User: The target is a putative tail fiber protein gp53-like C-terminal domain-containing protein from Methylobacteriaceae: MATRRPLVANSGRADEISASDVLAPATLGYSSGSNANGTWWKAPDGIIEQFGTVTLTNGTVTVTFPIAFPNACFHVDPVPVSVSAVGTSVSAWLNAVPSKTNATINGRSFTTVLGVLNIGLGSFDLKWHAIGN

The starting minibinder is: SNEKDKEILELFKKASKKLEERIDKYSDDDLREILTVFKDDNPPSDDLWKDFDMENASREELKEMMEKYYEEMIEYFKQ

A model of the two together, with the target as the first chain:
Amino acid sequence: MATRRPLVANSGRADEISASDVLAPATLGYSSGSNANGTWWKAPDGIIEQFGTVTLTNGTVTVTFPIAFPNACFHVDPVPVSVSAVGTSVSAWLNAVPSKTNATINGRSFTTVLGVLNIGLGSFDLKWHAIGN
Amino acid sequence: SNEKDKEILELFKKASKKLEERIDKYSDDDLREILTVFKDDNPPSDDLWKDFDMENASREELKEMMEKYYEEMIEYFKQ
Repeated sequence: MATRRPLVANSGRADEISASDVLAPATLGYSSGSNANGTWWKAPDGIIEQFGTVTLTNGTVTVTFPIAFPNACFHVDPVPVSVSAVGTSVSAWLNAVPSKTNATINGRSFTTVLGVLNIGLGSFDLKWHAIGN
Repeated sequence: SNEKDKEILELFKKASKKLEERIDKYSDDDLREILTVFKDDNPPSDDLWKDFDMENASREELKEMMEKYYEEMIEYFKQ
């Protein structure tokens, strides 16, 4: 087994990369992109991570990933962005196992007023993160 | 419905019962404040709130609206 160093073209010959040279991520097999649904990046081993923000209203939202996972979505983390009135907290969770293309997220708000608990459908922003391949 | 909605349903039932047991401790304005939060948090039934006059409702009207609210939300979370 041998360790190899990258080469660059230099005046019609190949030289080893210098200390001041920078390899582009694409040369190492990384890729990335973004669209209206969010941002994604792909590692050389085929792991894909995707990110975005959505607004949950009336207790549920379906998130469409920027790109489809070729094989599977392993996990989605929905994280509420804190926008709460006094005495209100929010929670979000996955409604079902994610597909290759989307995830459905449920959320609720919890408000206490004069010692009375109310539970609302809630309207709040979420940051979500998906990982898969 | 899912498992979280089943837990929420039980929380609503407990909250409704607790409020009924304690209702005499609240003034009419306290009841208006509570119902205002209910309305702001759960607008899925505009028919429930459509013609309700929060500021001028009698104590009996306020109590009746609270009962209607809990009945509607319990029915919603059963689905």

Where do they meet?

Advisor: Mainly along the target's strands and loop from Arg108 to Leu121, a largely hydrophobic stretch, with Trp93 nearby. The binder's first helix lies against Trp93 and Ile119, its second covers Val113, Leu114 and Val116, and its Asp41, Asn42 and Tyr69 supply hydrogen bonds. All structures and outcomes here are computed, not measured, so real binding may differ.

User: What does I34L do in the binder's second helix?

Advisor: The swap is predicted to be tolerated, with no real change. Leucine is as large and greasy as isoleucine and meets the same target residues, Val113, Leu114 and Val116. Some packing elsewhere drops away, and the starting design remains the running best.

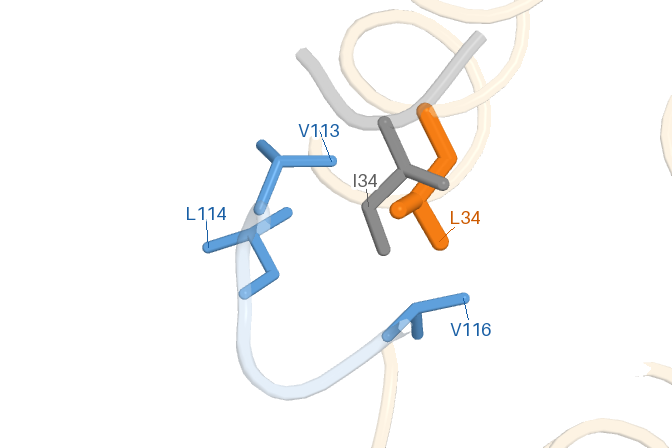
I34L beside the target's Val113, Leu114 and Val116, with the old side chain gray, the new one orange and target residues blue. Throughout, dashed lines are the polar contacts of just the one model drawn; a bond that most other predictions lack is treated as absent in the text.

User: And K4Y with I34K?

Advisor: This variant is predicted to bind far worse. The binder's Lys4 originally rests on the target's Trp93, but no reliable bound structure emerges to show the new contacts. A charge at position 34 plausibly suits its hydrophobic surroundings poorly, though either swap could be responsible.

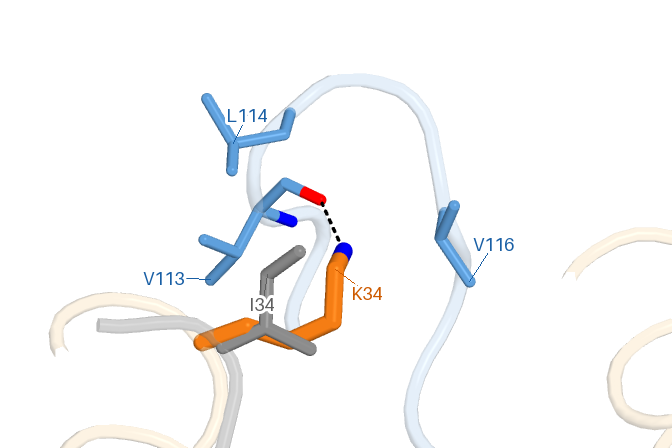
I34K with the target's Val113, Leu114 and Val116.

User: What about I34Y alone?

Advisor: It is predicted to weaken binding greatly, and the binder's placement becomes uncertain. Tyrosine's ring and hydroxyl may be too bulky for a space that takes isoleucine or leucine.

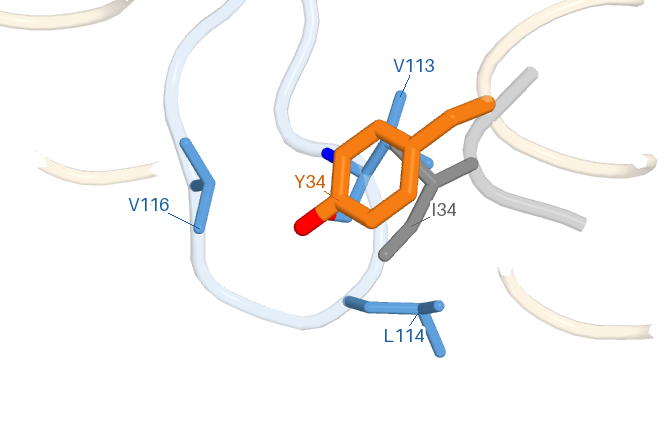
I34Y against the target's Val113, Leu114 and Val116.

User: How does K4E fare in the first helix?

Advisor: Predicted binding is essentially unchanged. Glutamate lies against the target's Trp93 as lysine does, suggesting that the contact relies on the side chain's carbon stem more than its charge. The swap is not kept.

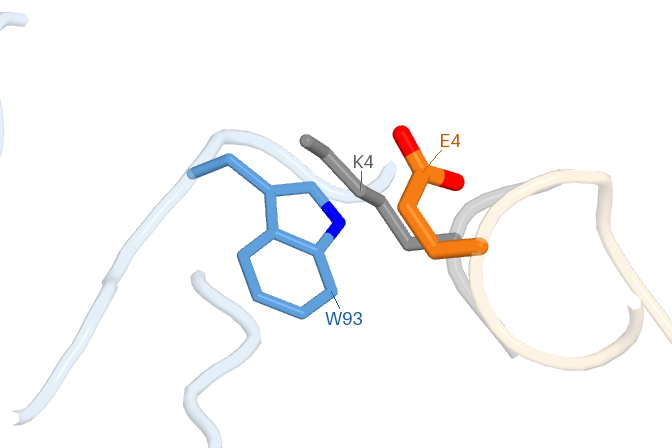
K4E next to the target's Trp93.

User: And I8D with L11M, in the same helix?

Advisor: The pair is predicted to bind about as well as the running best. The binder's Ile8 packs against the target's Trp93, Arg108 and Ile119. Aspartate gives up Trp93, keeps Ile119 and forms a salt bridge to Arg108, perhaps offsetting the loss. Met11 touches Ile119 just as leucine does. Neither swap carries forward.

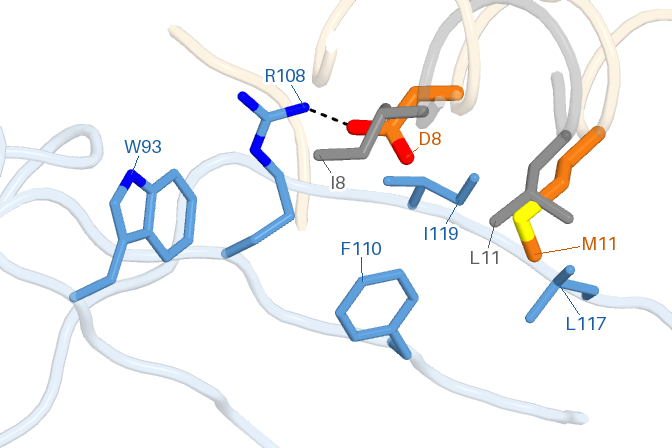
I8D and L11M with the target's Trp93, Arg108, Phe110, Leu117 and Ile119.

User: What happens with D30E and P44A?

Advisor: This variant is predicted to bind better and becomes the running best. In the second helix, Glu30 keeps aspartate's contact with the target's Leu114, and its extra methylene may cover that leucine more fully. Ala44, in the following loop, grazes the target's Leu121, whereas proline has no lasting contact. The binder's Ile8 also reaches Phe110. The credit cannot be divided between the swaps.

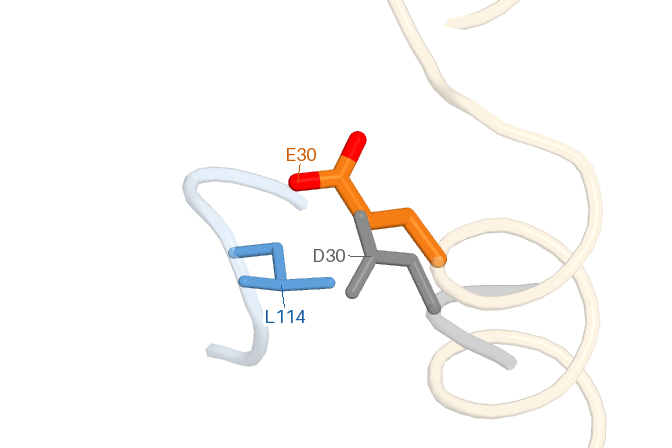
D30E beside the target's Leu114.

User: What about N42D in that loop?

Advisor: It is predicted to bind more weakly. The binder's Asn42 hydrogen-bonds to the backbone of the target's Ile119 and Leu121 and lies against Gly120, while aspartate holds none of these contacts. Asparagine's amide can donate hydrogen bonds and a carboxylate cannot, which probably explains why such similar shapes behave differently.

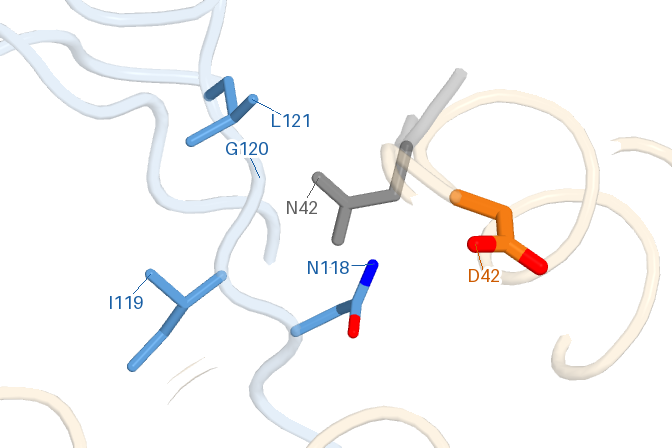
N42D near the target's Asn118, Ile119, Gly120 and Leu121.

User: And L19F in the first helix?

Advisor: The swap is predicted to strengthen binding, so it joins the running best. Both side chains touch the target's Val116, but the broader ring may fill that hydrophobic space better. The binder's Tyr26 also gains packing against the target's Leu114.

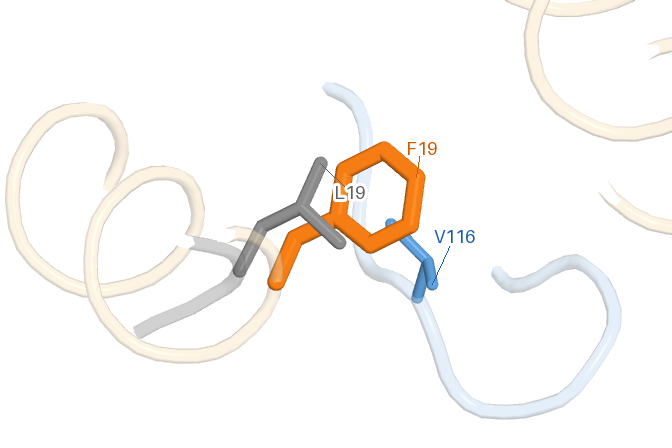
L19F against the target's Val116.

User: How about I34V together with F38S?

Advisor: Together they are predicted to be very damaging, and the complex has no dependable structure. In the running best, Ile34 covers the target's Val113, Leu114 and Val116, while Phe38 covers Val116 and Asn118. Shrinking both probably strips too much hydrophobic surface from the second helix, though this variant cannot separate their effects.

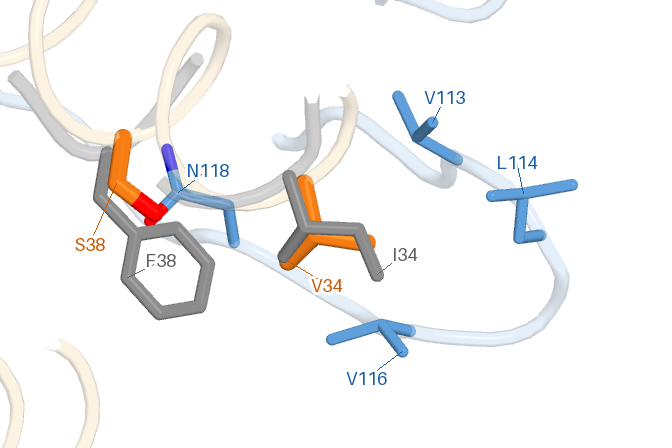
I34V and F38S with the target's Val113, Leu114, Val116 and Asn118.

User: What does F12L do?

Advisor: It is predicted to bind much more weakly. Leucine still touches the target's Ile119 from the first helix, but the binder's Leu11, Tyr26 and Val37 lose packing against Leu117, Leu114 and Thr111, respectively. A new salt bridge and hydrogen bond elsewhere do not compensate. The ring may help seat the binder as a whole.

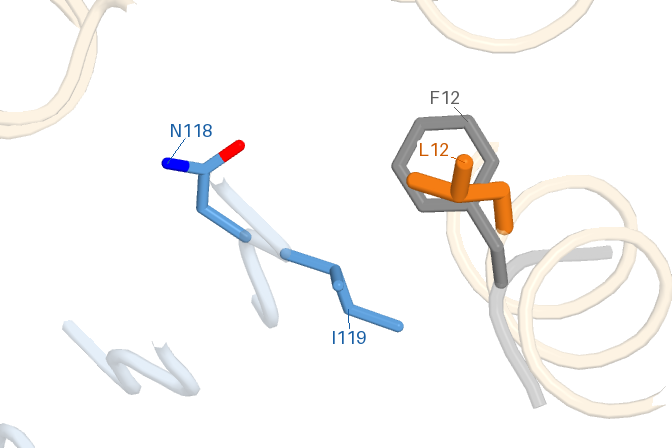
F12L beside the target's Asn118 and Ile119.

User: And E33M with P43Q?

Advisor: This pair is predicted to weaken binding sharply. The binder's Glu33 touches the target's Val113 and Leu114, while methionine keeps only Leu114. Gln43 loses proline's faint contact with the target's Asn58. Next door, the binder's Asn42 loses its backbone hydrogen bond to Ile119 and its contact with Gly120. Removing proline may loosen this loop, but neither swap is isolated.

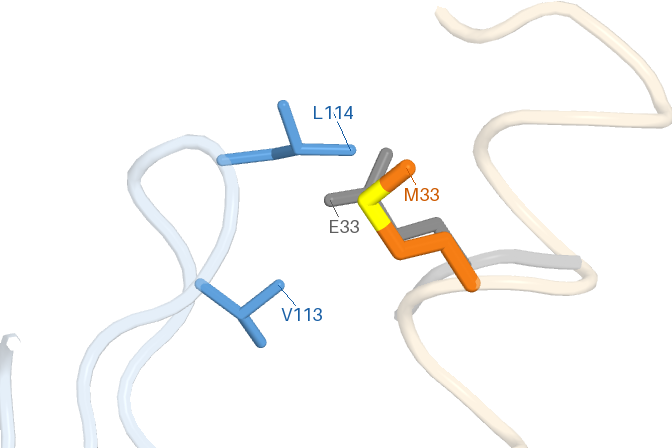
E33M with the target's Val113 and Leu114.

User: What about V37K with A44I?

Advisor: The variant is predicted to bind far worse. The binder's Val37 sits on the target's Thr111 and Val113, whereas lysine retains only Val113. Ile44 loses alanine's light touch on Leu121, and packing on the target's Val116 and Leu117 also thins. A long, charged side chain may fit position 37 badly, although Ile44 could contribute.

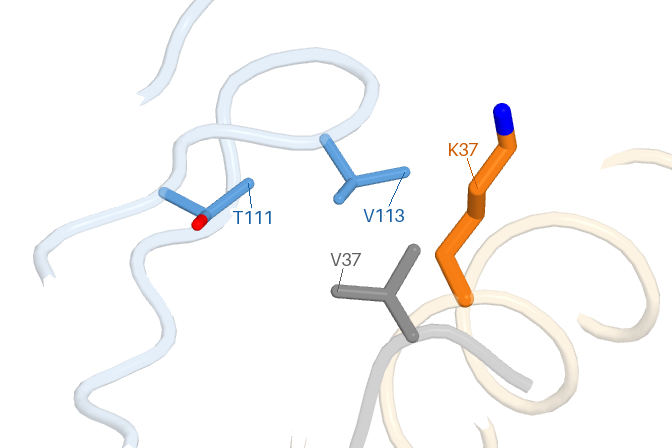
V37K near the target's Thr111 and Val113.

User: How do N2F and Y69S fare?

Advisor: They are predicted to be strongly damaging. Near the binder's tip, Asn2 brushes the target's Trp93 and Asn95, and phenylalanine merely brushes Asn95 and Asn106. In the fourth helix, Tyr69 hydrogen-bonds to the target's Asn118, which serine seems too short to reach. The binder's Asn42 also loses its bond to Ile119. Losing tyrosine is the likelier cause, but that remains an inference.

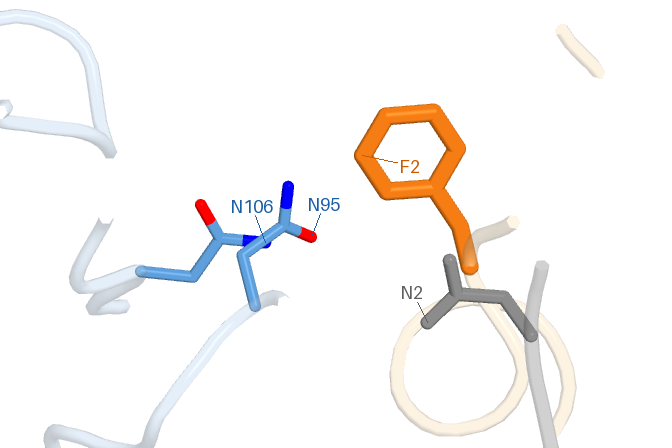
N2F near the target's Asn95 and Asn106, with the old binder laid onto the new pose.

User: And I34V by itself?

Advisor: It is predicted to bind much worse. Valine still touches the target's Val113, Leu114 and Val116, so the contacts alone do not explain the drop. Given the leucine and tyrosine variants, the space seems to need a close size match, with valine one carbon short.

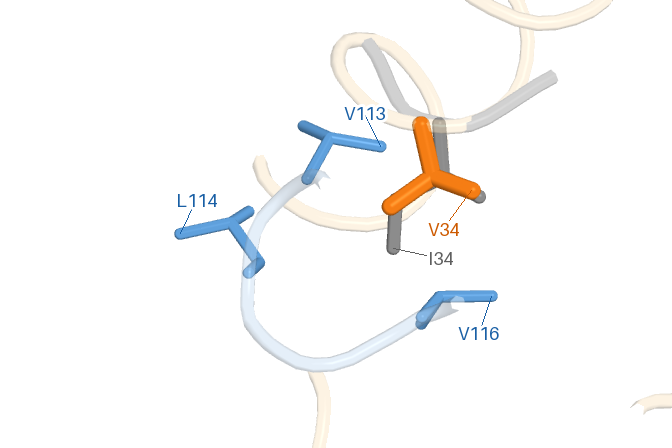
I34V beside the target's Val113, Leu114 and Val116.

User: What does E30V do?

Advisor: This swap is predicted to weaken binding severely, leaving the binder without a convincing placement. Glu30 rests against the target's Leu114, as aspartate does at the start, yet a hydrophobic replacement does not help. The position may need a polar end facing water, or valine's branching may disturb the helix.

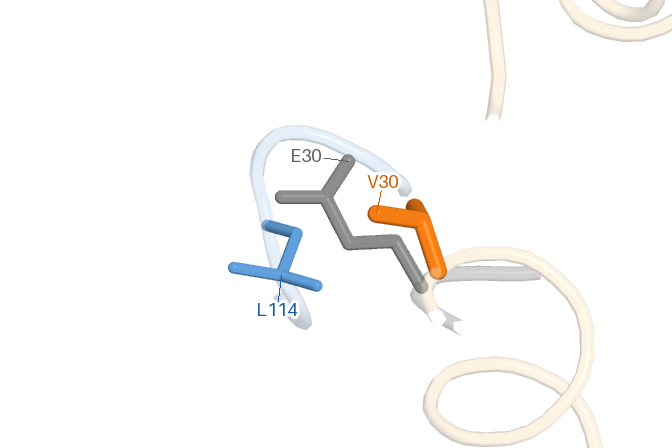
E30V next to the target's Leu114.

User: And I8V?

Advisor: It is predicted to bind more tightly and becomes the running best. Valine keeps isoleucine's contacts with the target's Trp93 and Ile119 but loses Phe110. Meanwhile, the binder's Asp5 gains packing on Trp93 and hydrogen bonds to Trp93 and Asn106. The smaller side chain may let this end of the helix settle closer.

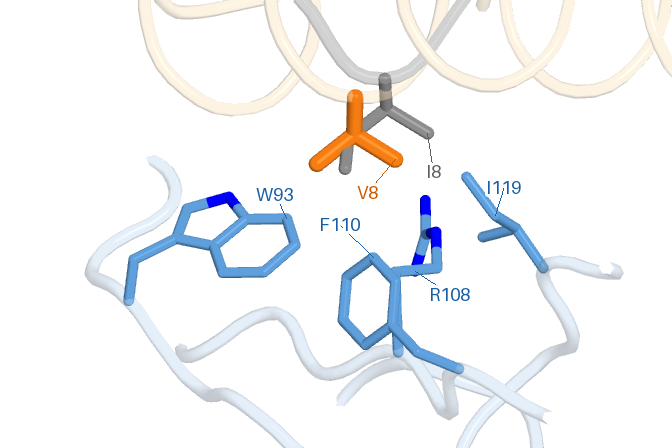
I8V with the target's Trp93, Arg108, Phe110 and Ile119.

User: Which design comes out best overall?

Advisor: The one carrying I8V, L19F, D30E and P44A, which is predicted to bind far better than the start, with a confidently modelled interface: SNEKDKEVLELFKKASKKFEERIDKYSDDELREILTVFKDDNPASDDLWKDFDMENASREELKEMMEKYYEEMIEYFKQ

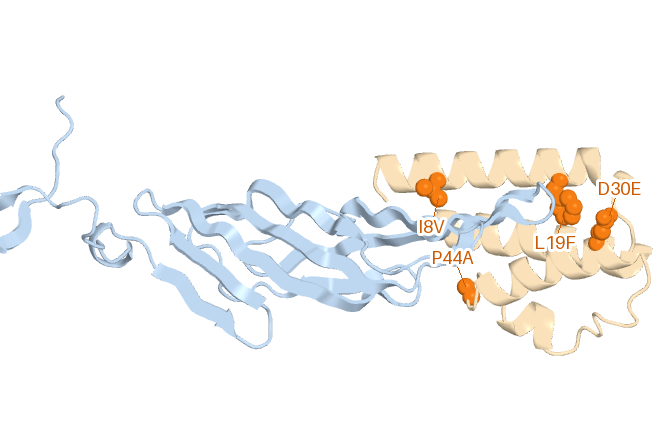
The whole final complex, with the target pale blue, the binder pale orange and side chains that differ from the start as orange spheres.

User: So what does this target want from a binder?

Advisor: The predictions favor closely fitted hydrophobic side chains along the target's Val113 to Ile119. On the binder, that means isoleucine or leucine at 34, phenylalanine at 12 and 19, and a compact valine at 8. Val37 and Phe38 also look worth keeping, though their evidence comes from paired swaps.

Among polar residues, they favor Asn42 for bonding to the target's backbone, an acidic residue at 30, and probably Tyr69 for reaching the target's Asn118. Position 4 accepts either charge.

The swaps to avoid are valine or tyrosine at 34, leucine at 12, aspartate at 42 and valine at 30. Lysine at 34 or 37 and the combination of E33M with P43Q also look unfavorable. In these models, touching the same target residues is not enough, because size and shape appear to decide how well a side chain serves.